User: The target is thioredoxin from Ligilactobacillus.

Target sequence: MAVNLTAKNFETETQDGLVMVDFWADWCQPCKMLNPILEQLEDEFGNQIKFAKVDVEKQMELAEKFGIQNIPAQILFIDGQAKEKVTGYKPKAQFEKYLTKKIADYQAED

Starting antibody Fv, numbered sequentially along each chain: VH: QVQLQQSGAELVKPGASVKLSCKASGYDFTLYAIYWVKQRPGQGLEWIGEIMPESGFTNFNEKFKSKATLTVDKSSSTAYMQLSSLTSEDSAVYYCTRDDVLDYWGQGTLVTVSA VL: DIQMTQSPASLSVSVGETVTITCRASENIYNWLAWYQQKQGKSPQLLVYAASKLADGVPSRFSGSGSGTQYSLKINSLQSEDFGSYYCQHALTLPRTFGGGTKLEIK

Folding the sequences together gives this model.
């Protein structure tokens, strides 16, 4: 299951490898629409990409730090660095193509 | 200071192609999507599409999918839009913008298609 | 595609008046709505995002409200620099469609 991030564990959980971080809140209906897609992606890619989430209501400082103005939003971290922000609702196939390429690129650099 | 500096005005003939540029500065170019927006004279705004600079992935308004090609050059922090098979309906100001909230806009590039 | 219907298309008003511009989405957009101001000959500028949040530097006389399919931009005590065109836009799904615009003119 996706790791819950707080200001306390954020750096440790995101500093190595590929980490997909989902920014969400309970009141966000589009976040709820996206949840089953993210769960399926974790089932498919969880051995190669860590999936994590930030509750923006409980972690407002993290959301502010990364310029999260709208949710749902995802940030792909690579070895501790925020690389790409994705916002809004996207189809599963788009995420699959995206993540497949990022995994391949990351493994080739090793 | 975040800036999006667009290329200069273009006067082109029908059937030609044109490539517009949008140079970004003052932020991490790879983190934020670049969006393109069309505005015909005296008319509203139309979203053309987006490009994610790190991945190169694009999404388009279906109306523009065969008209516009989006690319980036990460080394120069520059996004490009090529418009093909130009007609008079392509005469417009074209803007580049950043992020889903469109918080920064380029100054616009006027494209005039004239026989 | 989600259609955005904006009204009125134009308004002729005086400085000091209160103006309300409305935007209707063809389906629920869950507050994924922004408002932009465009002055003559300039690029659009973000005023409001997430339906009700003011962008940095926007005067408090501007306010956004609404939910579901119905959204509004209100300008209290209109100033001379507020004349121009206003656009709403949804950002829930693709394509990111705009409303048709509202031109705000001096009476």
């Amino acid at each position: 299951m996706a790791v819950n991030l707080t200001a306390k564990n954020f750096e440790t959980e995101t500093q190595d490898g590929l980490v997909m971080v989902d920014f969400w809140a309970d009141w966000c209906q589009p976040c709820k629409m996206l949840n089953p897609i993210l769960e399926q992606l974790e089932d498919e890619f969880g051995n190669q990409i860590k999936f994590a989430k930030v509750d923006v209501e409980k972690q407002m400082e993290l959301a502010e730090k990364f310029g999260i103005q709208n949710i749902p939003a995802q940030i792909l971290f690579i070895d501790g660095q925020a690389k790409e922000k994705v916002t809004g609702y996207k189809p599963k196939a788009q995420f699959e193509k995206y993540l497949t390429k990022k995994i391949a690129d990351y493994q080739a650099e090793d | 200071q975040v800036q999006l500096q667009q290329s200069g005005a273009e006067l082109v003939k029908p059937g030609a192609s044109v490539k517009l540029s949008c140079k970004a500065s003052g932020y991490d170019f790879t983190l934020y999507a670049i969006y393109w927006v069309k505005q015909r004279p005296g008319q509203g705004l139309e979203w053309i599409g987006e490009i994610m600079p790190e991945s190169g992935f694009t999404n388009f308004n279906e109306k523009f999918k065969s008209k516009a090609t989006l690319t980036v050059d990460k080394s120069s922090s520059t996004a490009y839009m090529q418009l093909s098979s130009l007609t008079s309906e392509d005469s417009a100001v074209y803007y580049c913008t950043r992020d889903d909230v469109l918080d920064y806009w380029g100054q616009g590039t006027l494209v005039t298609v004239s026989a | 595609d989600i259609q955005m219907t904006q009204s009125p298309a134009s308004l002729s008003v005086s400085v000091g008046e209160t103006v309300t511009i409305t935007c209707r989405a063809s389906e629920n957009i869950y507050n994924w709505l922004a408002w932009y101001q465009q002055k003559q000959g300039k690029s659009p500028q973000l005023l409001v995002y997430a339906a009700s949040k003011l962008a940095d530097g926007v005067p408090s006389r501007f306010s956004g409200s609404g939910s579901g399919t119905q959204y509004s931009l209100k300008i209290n005590s209109l100033q001379s620099e507020d004349f121009g065109s206003y656009y709403c836009q949804h950002a829930l799904t693709l394509p990111r469609t705009f409303g048709g615009g509202t031109k705000l003119e001096i009476k």

All structures and binding outcomes here are computed predictions, not measurements.

Heavy-chain S55 in CDR-H2 hydrogen-bonds to target E84 and rests against Y98. How would an S55N variant's affinity compare with the starting reference?

Expert: Predicted affinity is far lower, so the reference stays. No reliable pose emerges, but the larger asparagine may not fit where serine's small hydroxyl does.

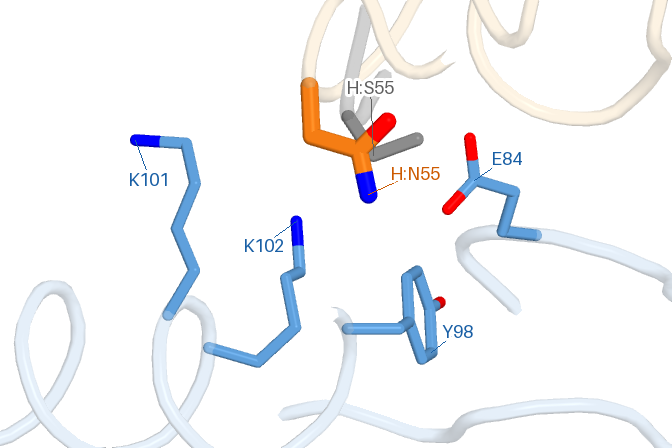
Heavy-chain S55N, overlaid on the earlier pose near target E84 and Y98, with the old side chain gray, the new orange and target residues blue. In every panel, a dashed line is a polar contact in that particular model; some don't hold up in repeat predictions, and the text doesn't count them.

User: Heavy-chain L31 in CDR-H1 touches target A82 and E84 and pairs backbones with K85. Is L31F a stronger or weaker binder?

Expert: Stronger, by prediction, and it becomes the reference. Phenylalanine keeps the backbone bond and adds contact with target I75, K83 and K85. Covering more of these strands probably helps in this setting.

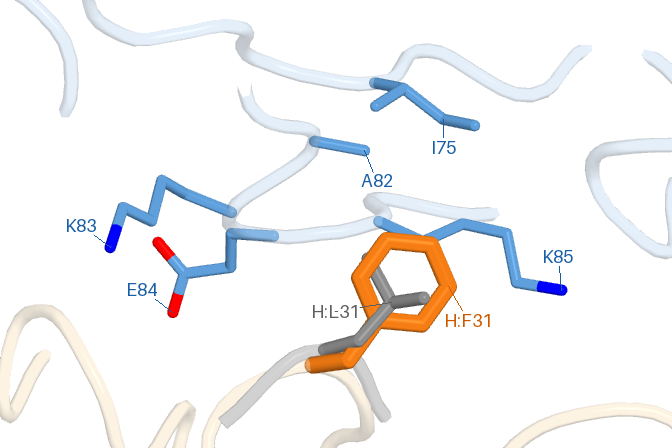
Heavy-chain L31F with target I75, A82, K83, E84 and K85.

User: Heavy-chain T30 grazes target K83 and E84, and light-chain K53 grazes Q69. With heavy-chain T30D and light-chain K53T, does the antibody hold on as well?

Expert: No, modelled binding is much weaker, with no dependable pose, and both are dropped. Aspartate might repel target E84, but such faint contacts explain little.

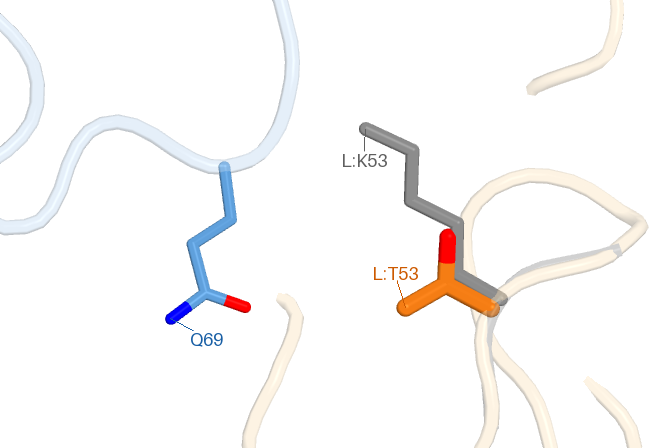
Light-chain K53T, overlaid on the earlier pose near target Q69.

User: Heavy-chain M52 lies against target E84 and Y98, while heavy-chain E54 bonds to E84 through its backbone and forms a salt bridge with K102. Is my colleague right that M52K with E54K binds more poorly?

Expert: Yes, far more poorly in the prediction, so neither is kept. The new lysines sit near target K90 and K102, respectively. Repulsion and the lost salt bridge are likely causes.

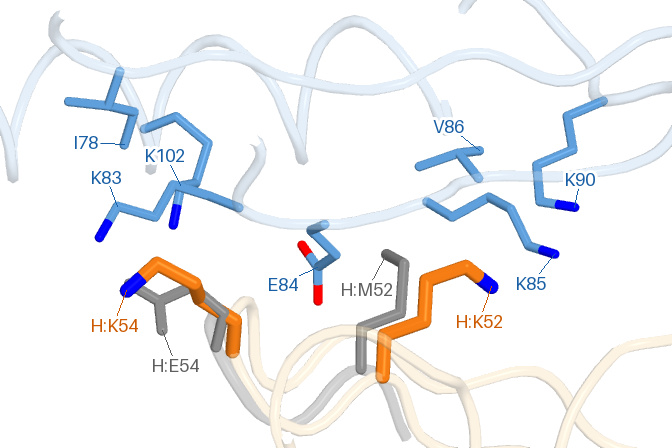
Heavy-chain M52K and E54K with target E84, V86, K90 and K102.

User: Light-chain W32 in CDR-L1 covers target N70, I71, P72, T87 and G88, bonding to the I71 backbone. Light-chain A91 in CDR-L3 has no steady contact. How would W32Q with A91H compare?

Expert: Predicted affinity is higher, making this the reference. Both new residues hydrogen-bond to target N70, and glutamine retains the I71 bond. This loop seems to reward polar partners, though the two contributions cannot be separated here.

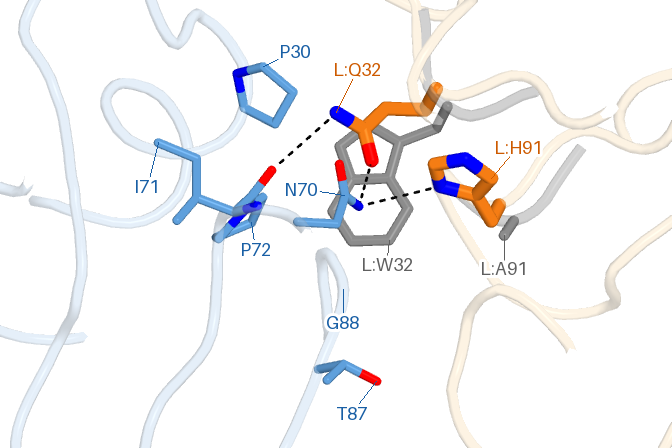
Light-chain W32Q and A91H with target N70, I71 and P72.

User: Heavy-chain M52 touches target E84 and Y98, and heavy-chain D100 in CDR-H3 touches T87. Is M52L with D100N stronger or weaker?

Expert: Weaker in the model, and both are discarded. Leucine keeps methionine's contacts. The asparagine bonds to target K85, while heavy-chain D99 loses its salt bridge to that lysine, possibly a poor trade.

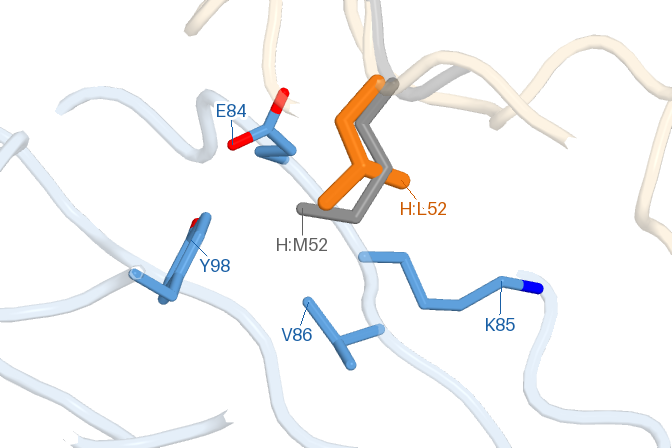
Heavy-chain M52L with target E84, V86 and Y98.

User: Heavy-chain F31 covers target I75 and A82 through K85, while light-chain L94 makes no lasting contact. Does heavy-chain F31Y with light-chain L94T hold on as well?

Expert: No, it is predicted to hold less well, so the reference stands. Tyrosine bonds to the target's F66 backbone, and threonine just brushes Q94. Heavy-chain D99 and D103 lose their bonds to target Q69, which may outweigh the gains.

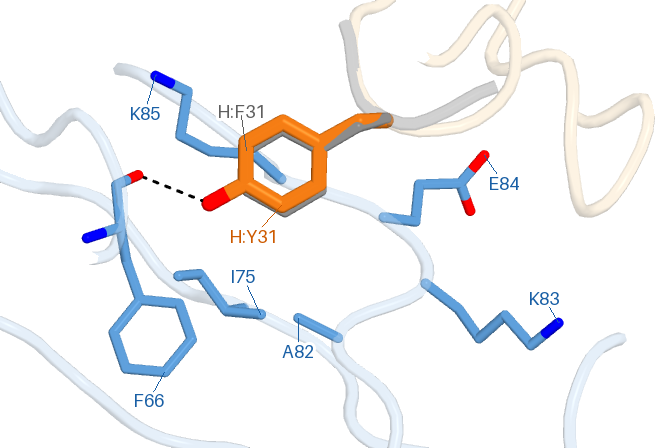
Heavy-chain F31Y with target F66, I75, A82 and K85.

User: Heavy-chain D99 bonds to target Q69 and pairs with K85, and heavy-chain M52 meets E84 and Y98. My colleague expects M52K with D99Y to bind more poorly. Does it?

Expert: Yes, computed binding falls sharply, and neither is retained. The pose is uncertain, but removing an acid and adding a lysine plausibly suits this lysine-rich surface badly.

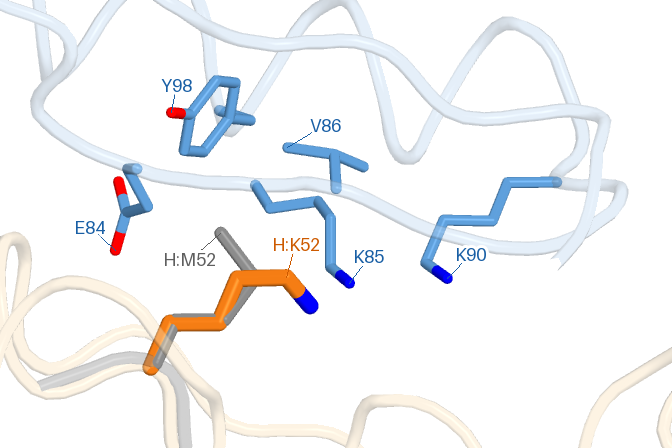
Heavy-chain M52K, overlaid on the earlier pose near target E84, K90 and Y98.

User: Imagine changing only heavy-chain D100, which rests on target T87. How would D100N compare?

Expert: Predicted affinity is lower, so aspartate stays. Asparagine still touches target T87, but heavy-chain D99 and D103 let go of Q69. Since the shapes are similar, the negative charge probably matters.

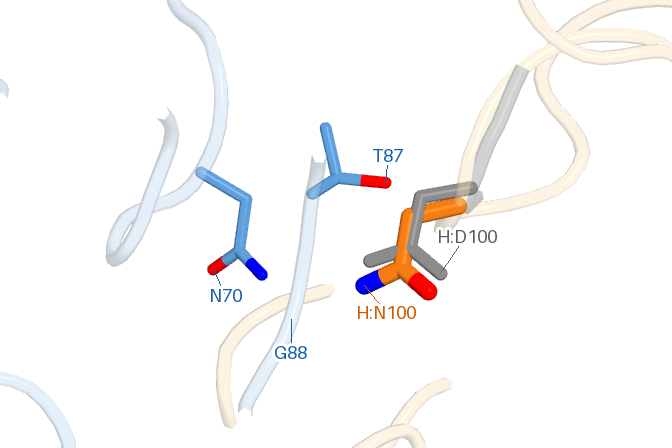
Heavy-chain D100N with target N70, T87 and G88.

User: Heavy-chain V101 in CDR-H3 hardly reaches target Q69 and N70. Is V101I stronger or weaker?

Expert: It is modelled as stronger and becomes the reference. Isoleucine settles against both residues, its extra carbon probably filling a gap. Heavy-chain N59 also gains a bond to target Q94. The heavy-chain D99 and D103 bonds to Q69 vanish here too, so their loss alone cannot explain the earlier setbacks.

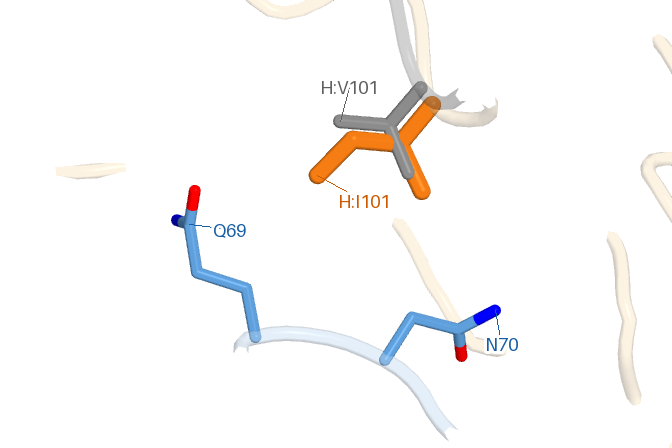
Heavy-chain V101I with target Q69 and N70.

User: Heavy-chain I101 meets target Q69 and N70, and light-chain Y30 lies on the helix bearing Q29, P30 and M33. Does heavy-chain I101V with light-chain Y30R hold on as well?

Expert: No, its predicted hold is far weaker, and both are rejected. Valine still reaches its partners, but arginine misses target P30, and light-chain Q32 loses its I71 bond. Losing ring-on-proline stacking may compound the reversal of an earlier gain.

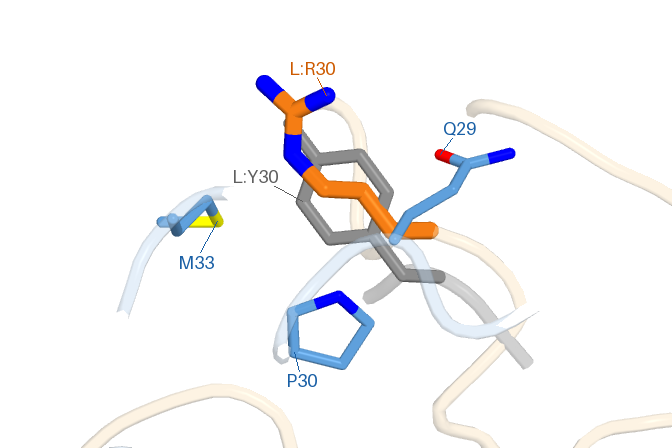
Light-chain Y30R with target Q29, P30 and M33.

User: Heavy-chain F31 now touches target I75, A82, E84 and K85. Is my colleague right that reverting with F31L weakens binding?

Expert: No, predicted binding is comparable, and the reference keeps phenylalanine. Leucine covers less but preserves the backbone bond to target K85. New bonds from heavy-chain T30 to the target's K83 backbone and heavy-chain D103 to Q69 may compensate, so the ring's advantage appears to depend on context.

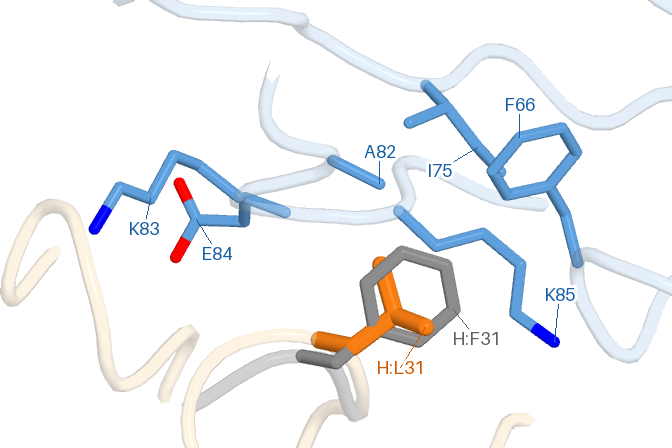
Heavy-chain F31L with target I75, A82, E84 and K85.

User: Heavy-chain F57 in CDR-H2 leans on a target helix at K97, Y98 and K101. How would F57L compare?

Expert: Predicted affinity is roughly unchanged, and so is the reference. Leucine reaches the same residues, suggesting that nonpolar contact suffices without a ring.

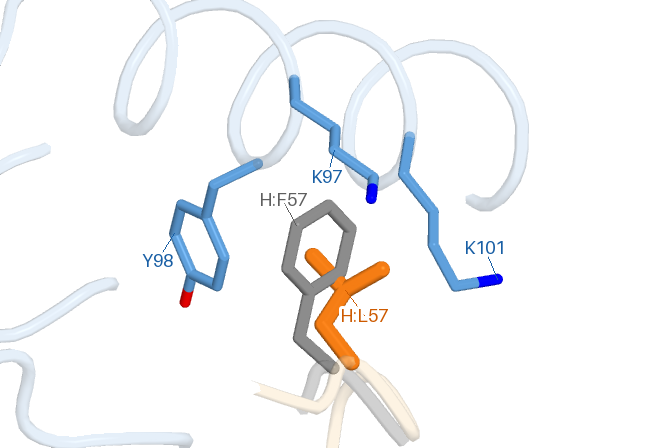
Heavy-chain F57L with target K97, Y98 and K101.

User: At that same helix contact, is heavy-chain F57I stronger or weaker?

Expert: Neither: it is computed to be about on par and is not adopted. Isoleucine keeps target Y98 and K101 but misses K97, which therefore seems dispensable.

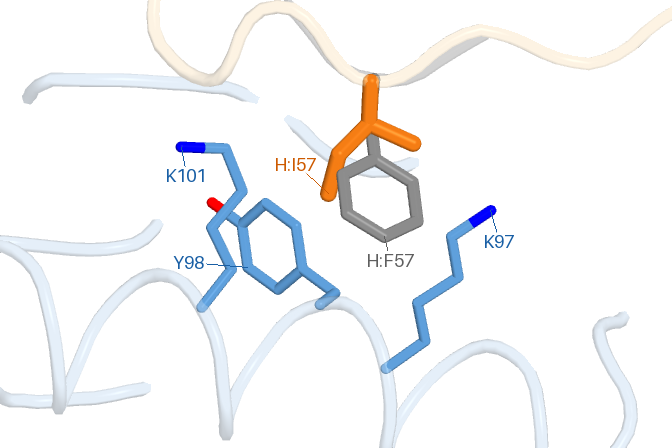
Heavy-chain F57I with target K97, Y98 and K101.

User: Light-chain Q32 bonds to target N70 and the I71 backbone. Does Q32W hold on as well?

Expert: No, modelled binding is much weaker, so glutamine remains. Tryptophan touches target P30, N70, I71, P72 and G88 but makes neither bond, and heavy-chain D100 and light-chain H91 also lose theirs to N70. Alongside that histidine, the bulky ring probably disrupts the polar network.

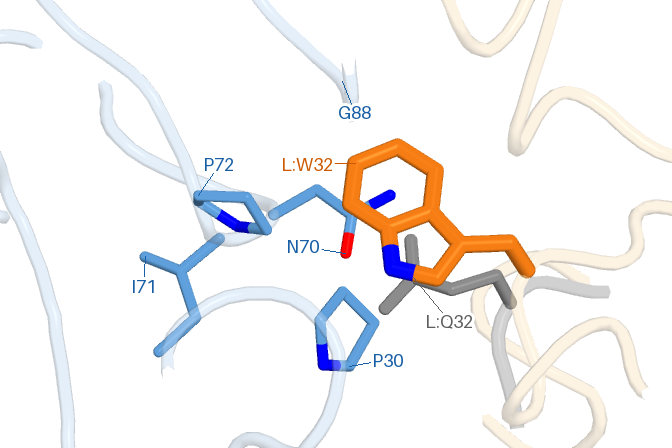
Light-chain Q32W with target P30, N70, I71, P72 and G88.

User: Heavy-chain E54 touches target K83 and E84. Light-chain L92 sits on target P30 and pairs backbones with Y89. My colleague thinks heavy-chain E54N with light-chain L92N binds more poorly. Is that so?

Expert: Yes, much more poorly by prediction, and neither carries forward. The heavy-chain asparagine bonds to target K102, but the light-chain one only skims P30 and Y89, without the backbone bond. That loss or the missing negative charge could be responsible.

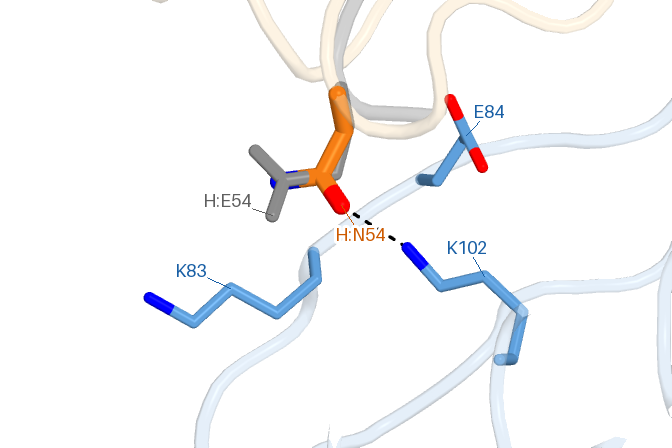
Heavy-chain E54N with target K83, E84 and K102.

User: Heavy-chain D100 now bonds to target N70 and touches T87. How would D100T compare?

Expert: Predicted affinity is far lower, so aspartate stays. Threonine bonds to target T87 instead of N70, and light-chain L92 and T93 lose their hold on Y89. As with asparagine, a neutral side chain seems an inadequate replacement.

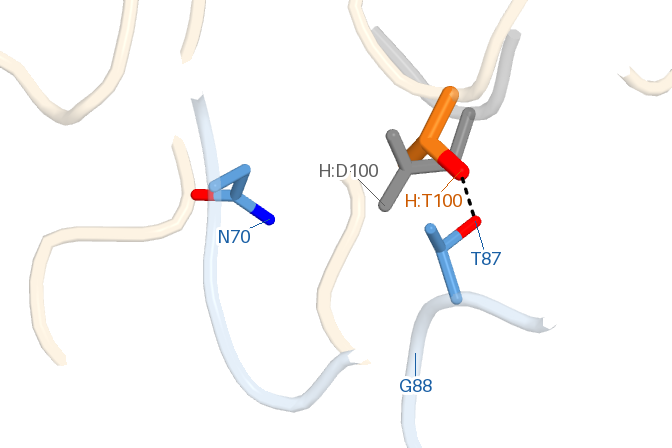
Heavy-chain D100T with target N70, T87 and G88.

User: Which design is best overall, and what does this target want?

Expert: The best carries heavy-chain L31F and V101I with light-chain W32Q and A91H. It has a confidently modelled interface and is predicted to bind far better than the start.

Final sequence: VH: QVQLQQSGAELVKPGASVKLSCKASGYDFTFYAIYWVKQRPGQGLEWIGEIMPESGFTNFNEKFKSKATLTVDKSSSTAYMQLSSLTSEDSAVYYCTRDDILDYWGQGTLVTVSA VL: DIQMTQSPASLSVSVGETVTITCRASENIYNQLAWYQQKQGKSPQLLVYAASKLADGVPSRFSGSGSGTQYSLKINSLQSEDFGSYYCQHHLTLPRTFGGGTKLEIK

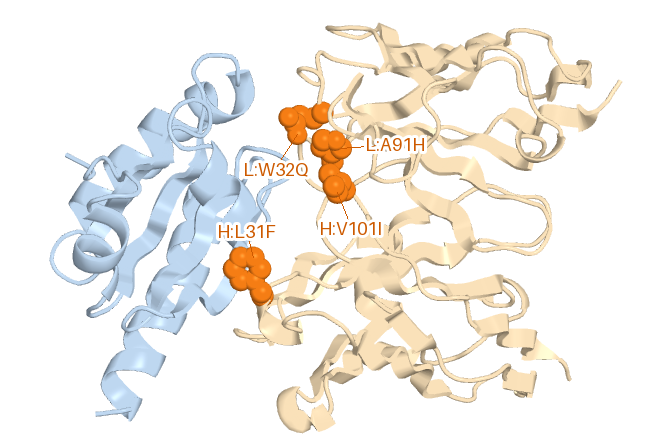
The final complex, with the target pale blue, the binder pale orange and side chains that differ from the start as orange spheres.

The predictions favor surrounding target N70 with hydrogen-bonding partners, namely light-chain Q32 and H91 and heavy-chain D100, with heavy-chain I101 packed alongside. Along target E84 and K85, they favor a small hydroxyl at heavy-chain 55, an acid at heavy-chain 99, and phenylalanine or leucine at heavy-chain 31. Heavy-chain 57 accepts phenylalanine, leucine or isoleucine against target Y98.

Evidence from paired substitutions, which is less certain, supports keeping light-chain Y30 and L92 on target P30, and heavy-chain M52 and E54 beside E84. The predictions argue against adding positive charge near the target's lysines, neutralizing heavy-chain D100, placing asparagine at heavy-chain 55, or crowding the N70 network with tryptophan.